A lysine on a helix of our target, a bacterial antibiotic biosynthesis monooxygenase, offers its positive charge to two acidic side chains of an antibody Fv, one from each chain.

Target: MGEIIVNAVLTVKAGLADQVFPILSTVYKATQNEPGCLRYTLHQSIENEHQFMLYEVYQDEAALEAHIASDHYKAYREQIELYLEDRQVTKYVEMTF

Starting Fv: VH: QVQLQESGPGLVKPSETLSLTCTVSGFSVSRYLLHWVRQAPGKGLEWLGVIFPLGRAYYNTPFTSRLTISVDTSKNQFSLKLSSVTAADTAVYYCARESRDTLDHWGQGTLVTVSS VL: EIVLTQSPDFQSVTPKEKVTITCRASQSVLKNLHWYQQKPDQSPKLLIKHVSTLESGIPSRFSGSGSGTDFTLTINSLEAEDAATYYCQQDMVIPDTFGQGTKLEIK

Modelled complex:
């Protein structure tokens, strides 16, 4: 079992959802250039327009560490922080039966 | 079968609003990022803006006060309104679909001339 | 805003020549750089995506290279139908931007 799944749920402060779209679009597109990132998808909640979810799949822990060390990740974290009410990030491994 | 086609008046008077519609087929406007791009005669391509699936739009900086992009899911169309036009807004206007970070399908373009 | 500067603006070329067009970005776009071809009186057509990946149906004489801020489109053996204007585009940072274009004409 090598793949690491990350689920990042971002809650944006009321009225500020428009401010984060460019930030999220940039990190989304830059992350597509990472060879160890197998999937990186951005979602906006249809029930709460201020809530976004990133679904991320990395081939191993080293690939996740490379993502966190990247300039585009650091820029995204710095830029988005003031717009967020909450950020919950959970790592998973796939369970198979 | 993916097709996009621009439609609207070819002549607009100065100070009025330029209004164009892009009618699409082969895909749903609610599932792709949709762009407007224009090209003044003899000039290069100028990106105008994009609309996201849930209806949020982002505009190129010079156009933020004059440009509105919107979507009509019931007609499978998206549109452009550019207010307070001048001769500098004379251009061929293209609609385009973004798929996998590229503008992979373009309309044929429609010339809009701004003249009194 | 990321400015893309192409070189040259215009080039008169002979069939079978190797042609090189450059695109320089004002800041890094990683590999989020694409090339479009526009023939006279036609819509732009996607040629190369993500620096070096040819769009389906594009002849192998076209190639792209580069990363970060410096990018190159190459036509290894020019054909008459390649007379067109070529644009680079970045879509990593909103607003999207295009280079000013490079027009190729046949001598």
């Amino acid at each position: 079992m090598g793949e690491i799944i990350v689920n990042a749920v971002l809650t944006v402060k009321a009225g500020l959802a428009d401010q984060v779209f460019p930030i999220l679009s940039t990190v989304y597109k830059a992350t597509q250039n990472e060879p160890g990132c197998l999937r990186y998808t951005l979602h906006q909640s249809i029930e709460n327009e201020h809530q976004f979810m990133l679904y991320e799949v990395y081939q191993d822990e080293a690939a996740l560490e490379a993502h966190i060390a990247s300039d585009h990740y650091k820029a995204y974290r710095e830029q988005i922080e003031l717009y967020l009410e909450d950020r919950q990030v959970t790592k998973y491994v796939e369970m198979t039966f | 079968q993916v097709q996009l086609q621009e439609s609207g008046p070819g002549l607009v008077k100065p100070s009025e609003t330029l209004s164009l519609t892009c009618t699409v087929s082969g895909f749903s406007v609610s599932r792709y990022l949709l762009h407007w791009v224009r090209q003044a005669p003899g000039k290069g391509l100028e990106w105008l803006g994009v609309i996201f699936p849930l209806g949020r739009a982002y505009y190129n900086t010079p156009f933020t006060s004059r440009l509105t992009i919107s979507v009509d899911t019931s007609k499978n169309q998206f549109s452009l309104k550019l207010s307070s036009v001048t001769a500098a807004d004379t251009a061929v206007y293209y609609c385009a679909r973004e798929s996998r970070d590229t503008l992979d399908h373009w309309g044929q373009g429609t010339l809009v001339t701004v003249s009194s | 805003e990321i400015v893309l500067t192409q070189s040259p603006d215009f080039q008169s070329v002979t069939p079978k020549e190797k042609v090189t067009i450059t695109c320089r970005a004002s800041q890094s776009v990683l590999k989020n750089l694409h090339w479009y071809q526009q023939k006279p009186d036609q819509s732009p057509k996607l040629l190369i995506k993500h620096v070096s990946t040819l769009e389906s149906g594009i002849p192998s004489r076209f190639s792209g290279s580069g990363s970060g801020t410096d990018f190159t489109l190459t036509i290894n053996s020019l054909e008459a139908e390649d007379a067109a204007t070529y644009y680079c585009q970045q879509d990593m940072v909103i607003p999207d931007t295009f280079g000013q274009g490079t027009k190729l004409e046949i001598k």

The interfaces here are computer models, and every binding effect is predicted from them rather than measured. HC and LC mark the antibody's heavy and light chains, each numbered sequentially. That lysine is target Lys29, and its partners are HC Glu98 and LC Asp91.

## Step 1: HC Glu98Phe

Is binding gained or reduced with HC Glu98Phe?

Result: Neither; predicted binding is about unchanged. This CDR-H3 position gives up its salt bridge to target Lys29, as does LC Asp91, and the ring finds no steady partner. New contacts, including LC Met92 against that lysine, may compensate. The starting Fv remains the current lead.

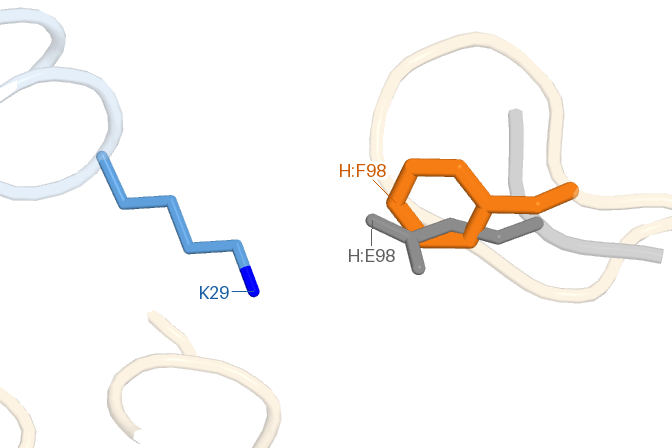
HC Glu98Phe beside target Lys29, with the old side chain gray, the new one orange and the target's residues blue. These views use one predicted model apiece and draw its polar contacts as dashes; the text goes by what most predictions agree on, which may be fewer bonds.

## Step 2: LC Met92Gln

Would LC Met92Gln count as an affinity-maturing mutation?

Result: No, it erodes predicted affinity. In CDR-L3, methionine rests against target Ala30 while its backbone hydrogen-bonds to target Thr26. Glutamine cannot be placed reliably, so we can only infer that a polar amide suits this spot poorly.

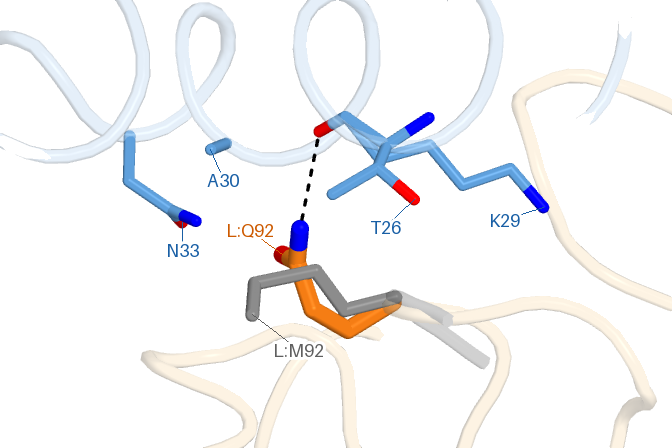
LC Met92Gln with target Thr26, Lys29, Ala30 and Asn33.

## Step 3: LC Asn32His

How does LC Asn32His affect recognition of the target?

Result: Predicted recognition suffers badly. This CDR-L1 asparagine only grazes target Lys29, Ala30 and Asn33, yet histidine leaves the binding geometry uncertain. Perhaps the ring is too bulky so near the helix.

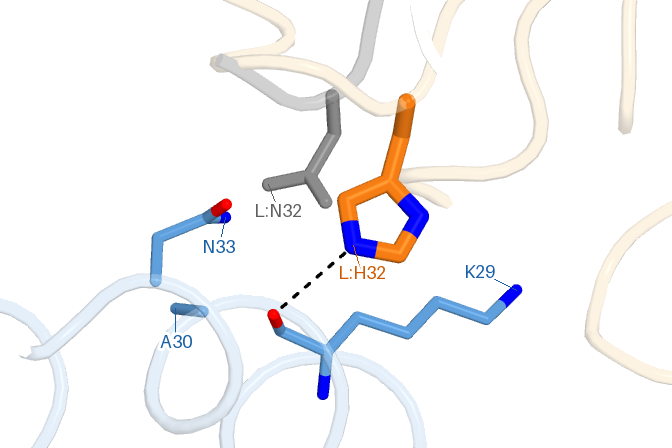
LC Asn32His with target Lys29, Ala30 and Asn33.

## Step 4: LC Met92Leu

Which label fits LC Met92Leu: beneficial, detrimental or neutral?

Result: Beneficial, by prediction. Leucine keeps the backbone bond to target Thr26 and extends the packing from target Ala30 to Thr26 and Lys29. Its branched hydrocarbon seems to fit the helix more closely. Elsewhere, HC Phe52 meets target Phe21, and LC Asn32 replaces LC Lys31 in hydrogen-bonding to target Asn33. This becomes the current lead.

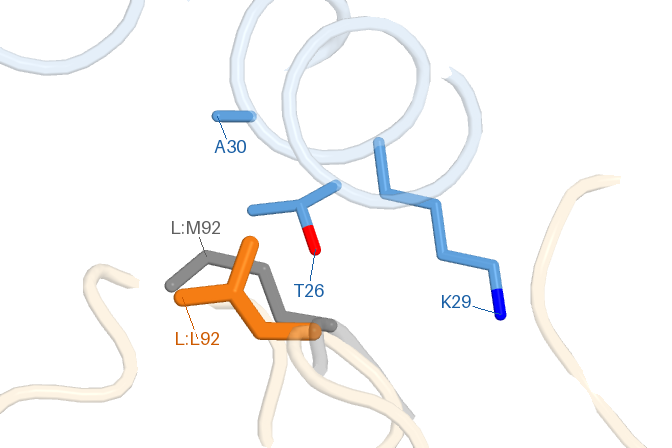
LC Met92Leu with target Thr26, Lys29 and Ala30.

## Step 5: LC Asp91Asn

Do we gain or lose binding with LC Asp91Asn?

Result: Neither; computed binding holds about level. The neutral amide in CDR-L3 keeps the backbone hydrogen bond to target Lys29, but both salt bridges to that lysine go, along with other contacts to it. The contacts do not explain why this costs so little. We keep aspartate.

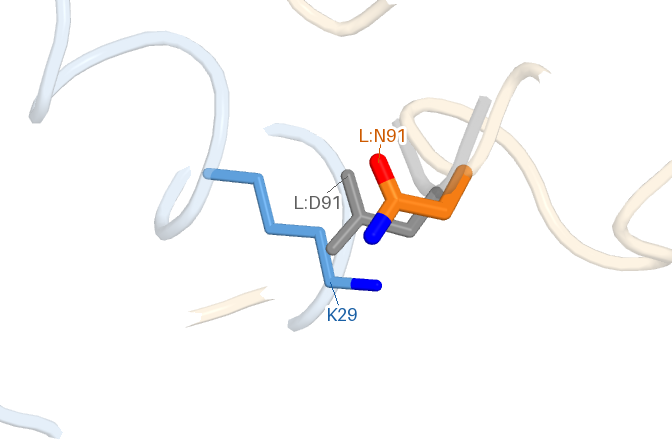
LC Asp91Asn with target Lys29.

## Step 6: LC Leu92Asn

Would you expect LC Leu92Asn to mature affinity?

Result: No, modelled affinity falls sharply. Leucine lies against target Thr26, Lys29 and Ala30, whereas asparagine yields no dependable arrangement. As with glutamine, a polar group is probably a poor substitute for nonpolar packing.

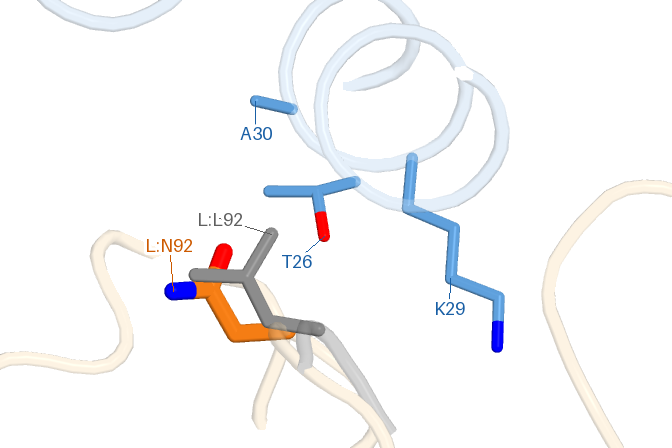
LC Leu92Asn with target Thr26, Lys29 and Ala30.

## Step 7: HC Leu54Tyr

What does HC Leu54Tyr do to recognition?

Result: Predicted recognition looks essentially the same. Either side chain at this CDR-H2 position leans on target Gln44, suggesting room for different shapes. Packing appears elsewhere on target Pro22 and Ser25, while LC Asn32 loses a hydrogen bond to the backbone of target Lys29. Leucine stays.

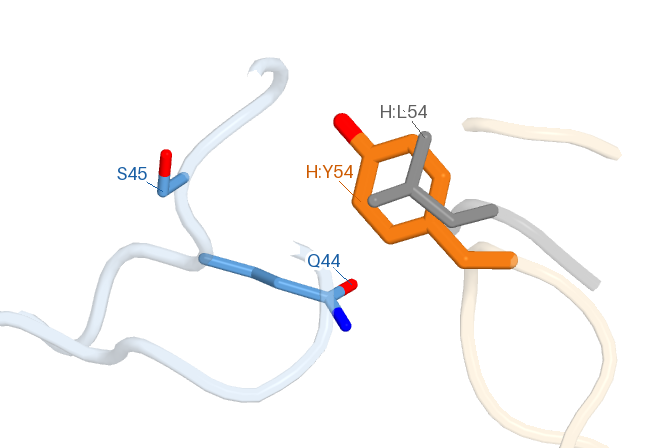
HC Leu54Tyr with target Gln44 and Ser45.

## Step 8: LC Leu30Ser

Is LC Leu30Ser beneficial, detrimental or neutral?

Result: Detrimental, by prediction. This CDR-L1 position trades packing against target Ala30 for a hydrogen bond to target Asn33. A hydrogen bond must compete with water, and this one apparently does not repay the lost nonpolar contact.

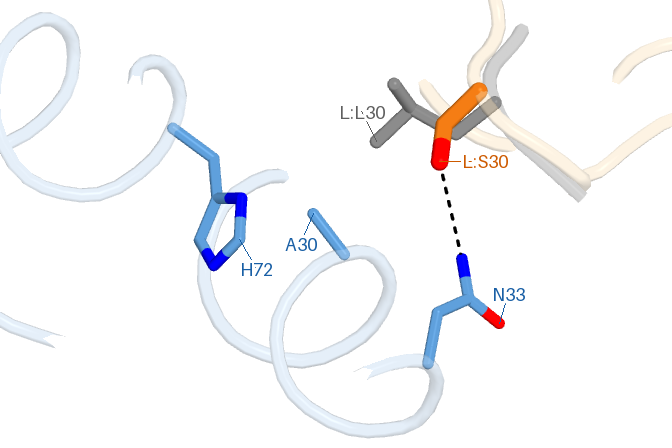
LC Leu30Ser with target Ala30, Asn33 and His72.

## Step 9: LC Leu30Met

Does binding rise or fall with LC Leu30Met?

Result: Neither; expected binding is much the same. Methionine preserves the contact with target Ala30 and also reaches target Asn33. Taken with serine, this suggests that nonpolar bulk matters more here than exact shape. The current lead keeps leucine.

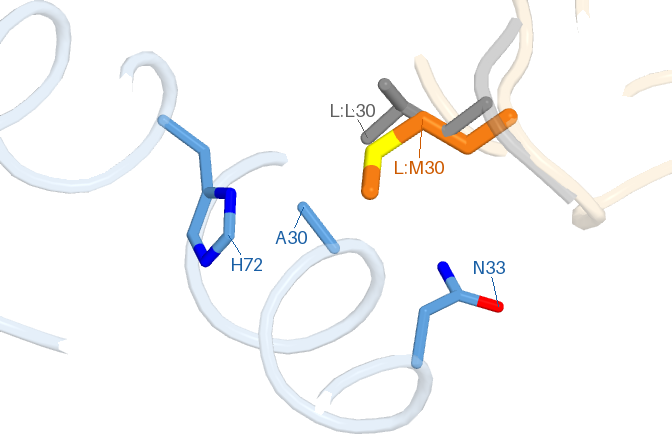
LC Leu30Met with target Ala30, Asn33 and His72.

## Step 10: LC Ile94Leu

Is LC Ile94Leu an affinity-maturing mutation?

Result: Yes, it is predicted to mature affinity. Isoleucine in CDR-L3 only brushes target Pro22 and Ser25, while leucine settles onto the proline. Moving the branch point outward plausibly brings more hydrocarbon against that ring. Although HC Tyr58 loses its hydrogen bond to the backbone of target Asp18, this becomes the current lead.

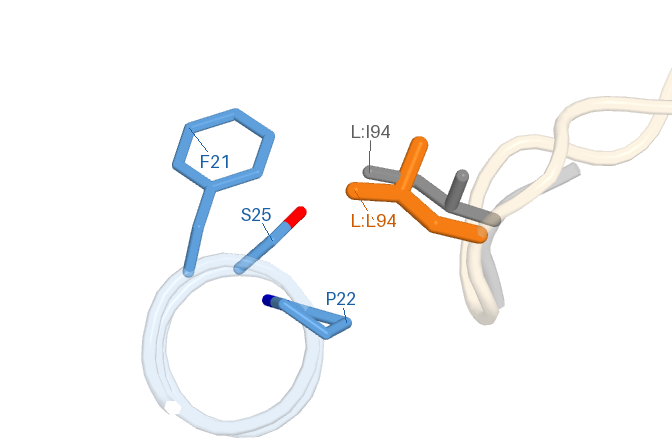
LC Ile94Leu with target Phe21, Pro22 and Ser25.

## Step 11: HC Tyr58Phe

How does recognition respond to HC Tyr58Phe?

Result: Modelled recognition hardly moves. Both rings sit against target Pro22 from CDR-H2. The tyrosine's hydrogen bond is already absent in the current lead, which may be why its hydroxyl is dispensable. We retain tyrosine.

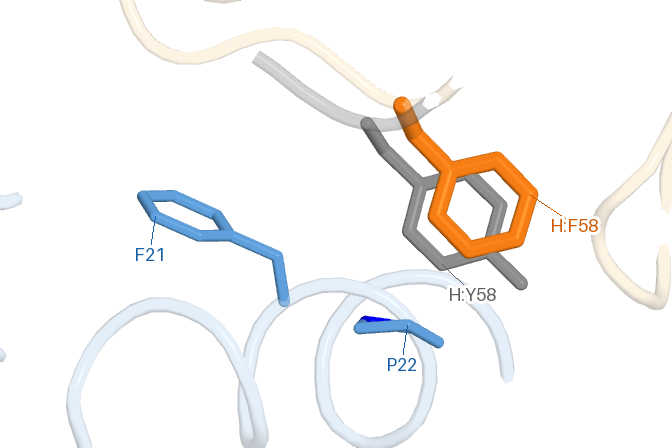
HC Tyr58Phe with target Phe21 and Pro22.

## Step 12: HC Pro53Ser

Would you call HC Pro53Ser beneficial, detrimental or neutral?

Result: Neutral, as computed. This CDR-H2 proline scarcely reaches target Gln44, and serine makes no lasting contact, so little seems to be at stake. Proline stays.

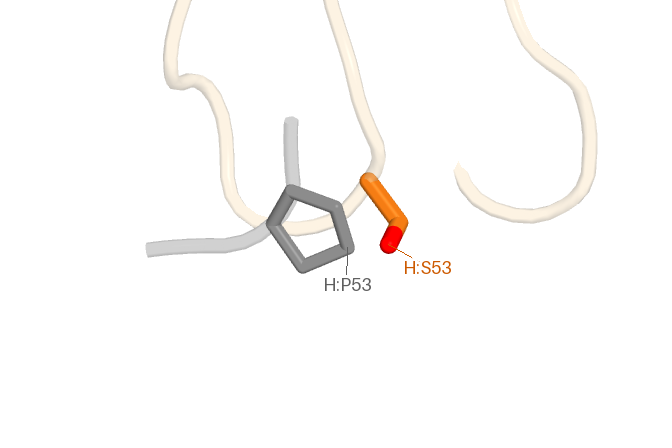
HC Pro53Ser, with no target residue near enough to draw.

## Step 13: HC Phe52Thr

Is binding gained or reduced with HC Phe52Thr?

Result: Gained, the prediction says. The smaller threonine still contacts target Phe21, and its CDR-H2 neighbour HC Arg56 adds a hydrogen bond to the backbone of target Glu49. Removing the ring may let the loop settle more favorably. We carry this forward as the current lead.

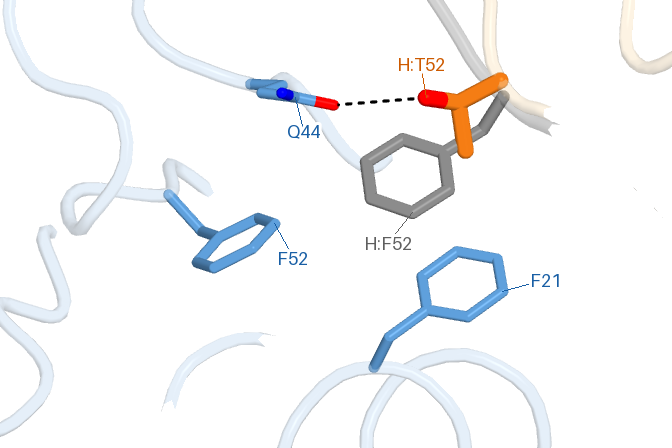
HC Phe52Thr with the target's Phe21, Gln44 and Phe52.

## Step 14: LC Val93Gln

Does LC Val93Gln mature affinity?

Result: No, predicted affinity stays flat. Valine and glutamine alike only skim target Thr26, so this CDR-L3 side chain probably contributes little. We keep valine.

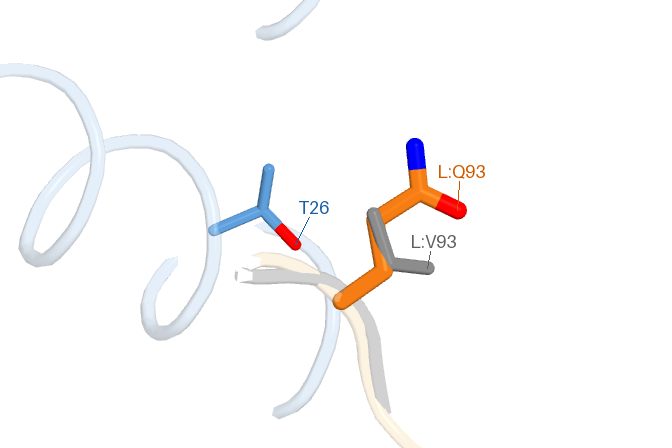
LC Val93Gln with target Thr26.

## Step 15: LC Leu92Trp

What happens to recognition with LC Leu92Trp?

Result: Computed recognition suffers greatly. Leucine's fit against target Thr26, Lys29 and Ala30 gives way to a complex that cannot be modelled with confidence. Tryptophan is hydrophobic too, so excess size is the likely problem. Leucine stays.

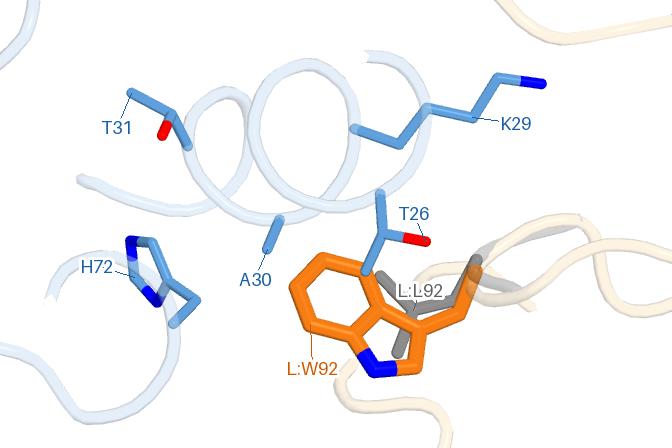
LC Leu92Trp laid onto the earlier design's pose, with target Thr26, Lys29, Ala30, Thr31 and His72.

## What does this target want?

The best design combines LC Met92Leu + LC Ile94Leu + HC Phe52Thr. Its interface is confidently modelled, and its predicted binding is far better than that of the starting Fv.

Final Fv: VH: QVQLQESGPGLVKPSETLSLTCTVSGFSVSRYLLHWVRQAPGKGLEWLGVITPLGRAYYNTPFTSRLTISVDTSKNQFSLKLSSVTAADTAVYYCARESRDTLDHWGQGTLVTVSS VL: EIVLTQSPDFQSVTPKEKVTITCRASQSVLKNLHWYQQKPDQSPKLLIKHVSTLESGIPSRFSGSGSGTDFTLTINSLEAEDAATYYCQQDLVLPDTFGQGTKLEIK

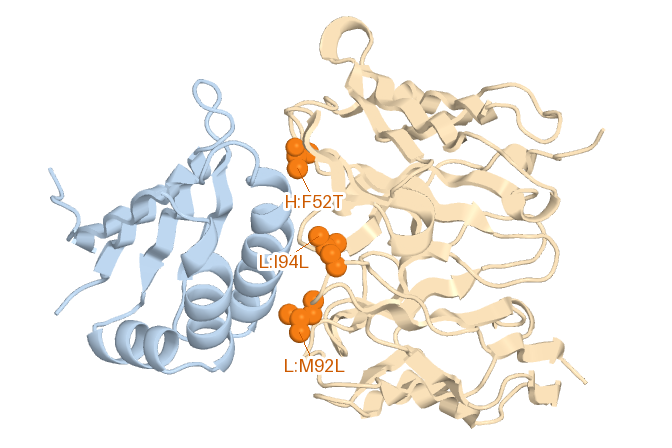
The whole final complex, with the target pale blue, the binder pale orange and side chains that differ from the start as orange spheres.

The predictions favor medium-sized nonpolar side chains along the target's helix: leucine at LC 92 against target Thr26, Lys29 and Ala30, leucine at LC 94 against target Phe21 and Pro22, and leucine or methionine at LC 30 against target Ala30. At HC 52 they prefer compact threonine to phenylalanine, while HC 58 accepts either tyrosine or phenylalanine and HC 54 either leucine or tyrosine.

Polar contacts surround this packing. LC Asn32 hydrogen-bonds to target Asn33 and the backbone of target Lys29. HC Arg56, never varied here, pairs with target Asp18 and bonds to the backbone of target Glu49. HC Glu98 and LC Asp91 bridge to target Lys29, though each can be replaced singly with little predicted change.

Above all, the predictions argue against polar amides or tryptophan at LC 92, histidine at LC 32, and giving up the nonpolar contact at LC 30 for serine's hydrogen bond.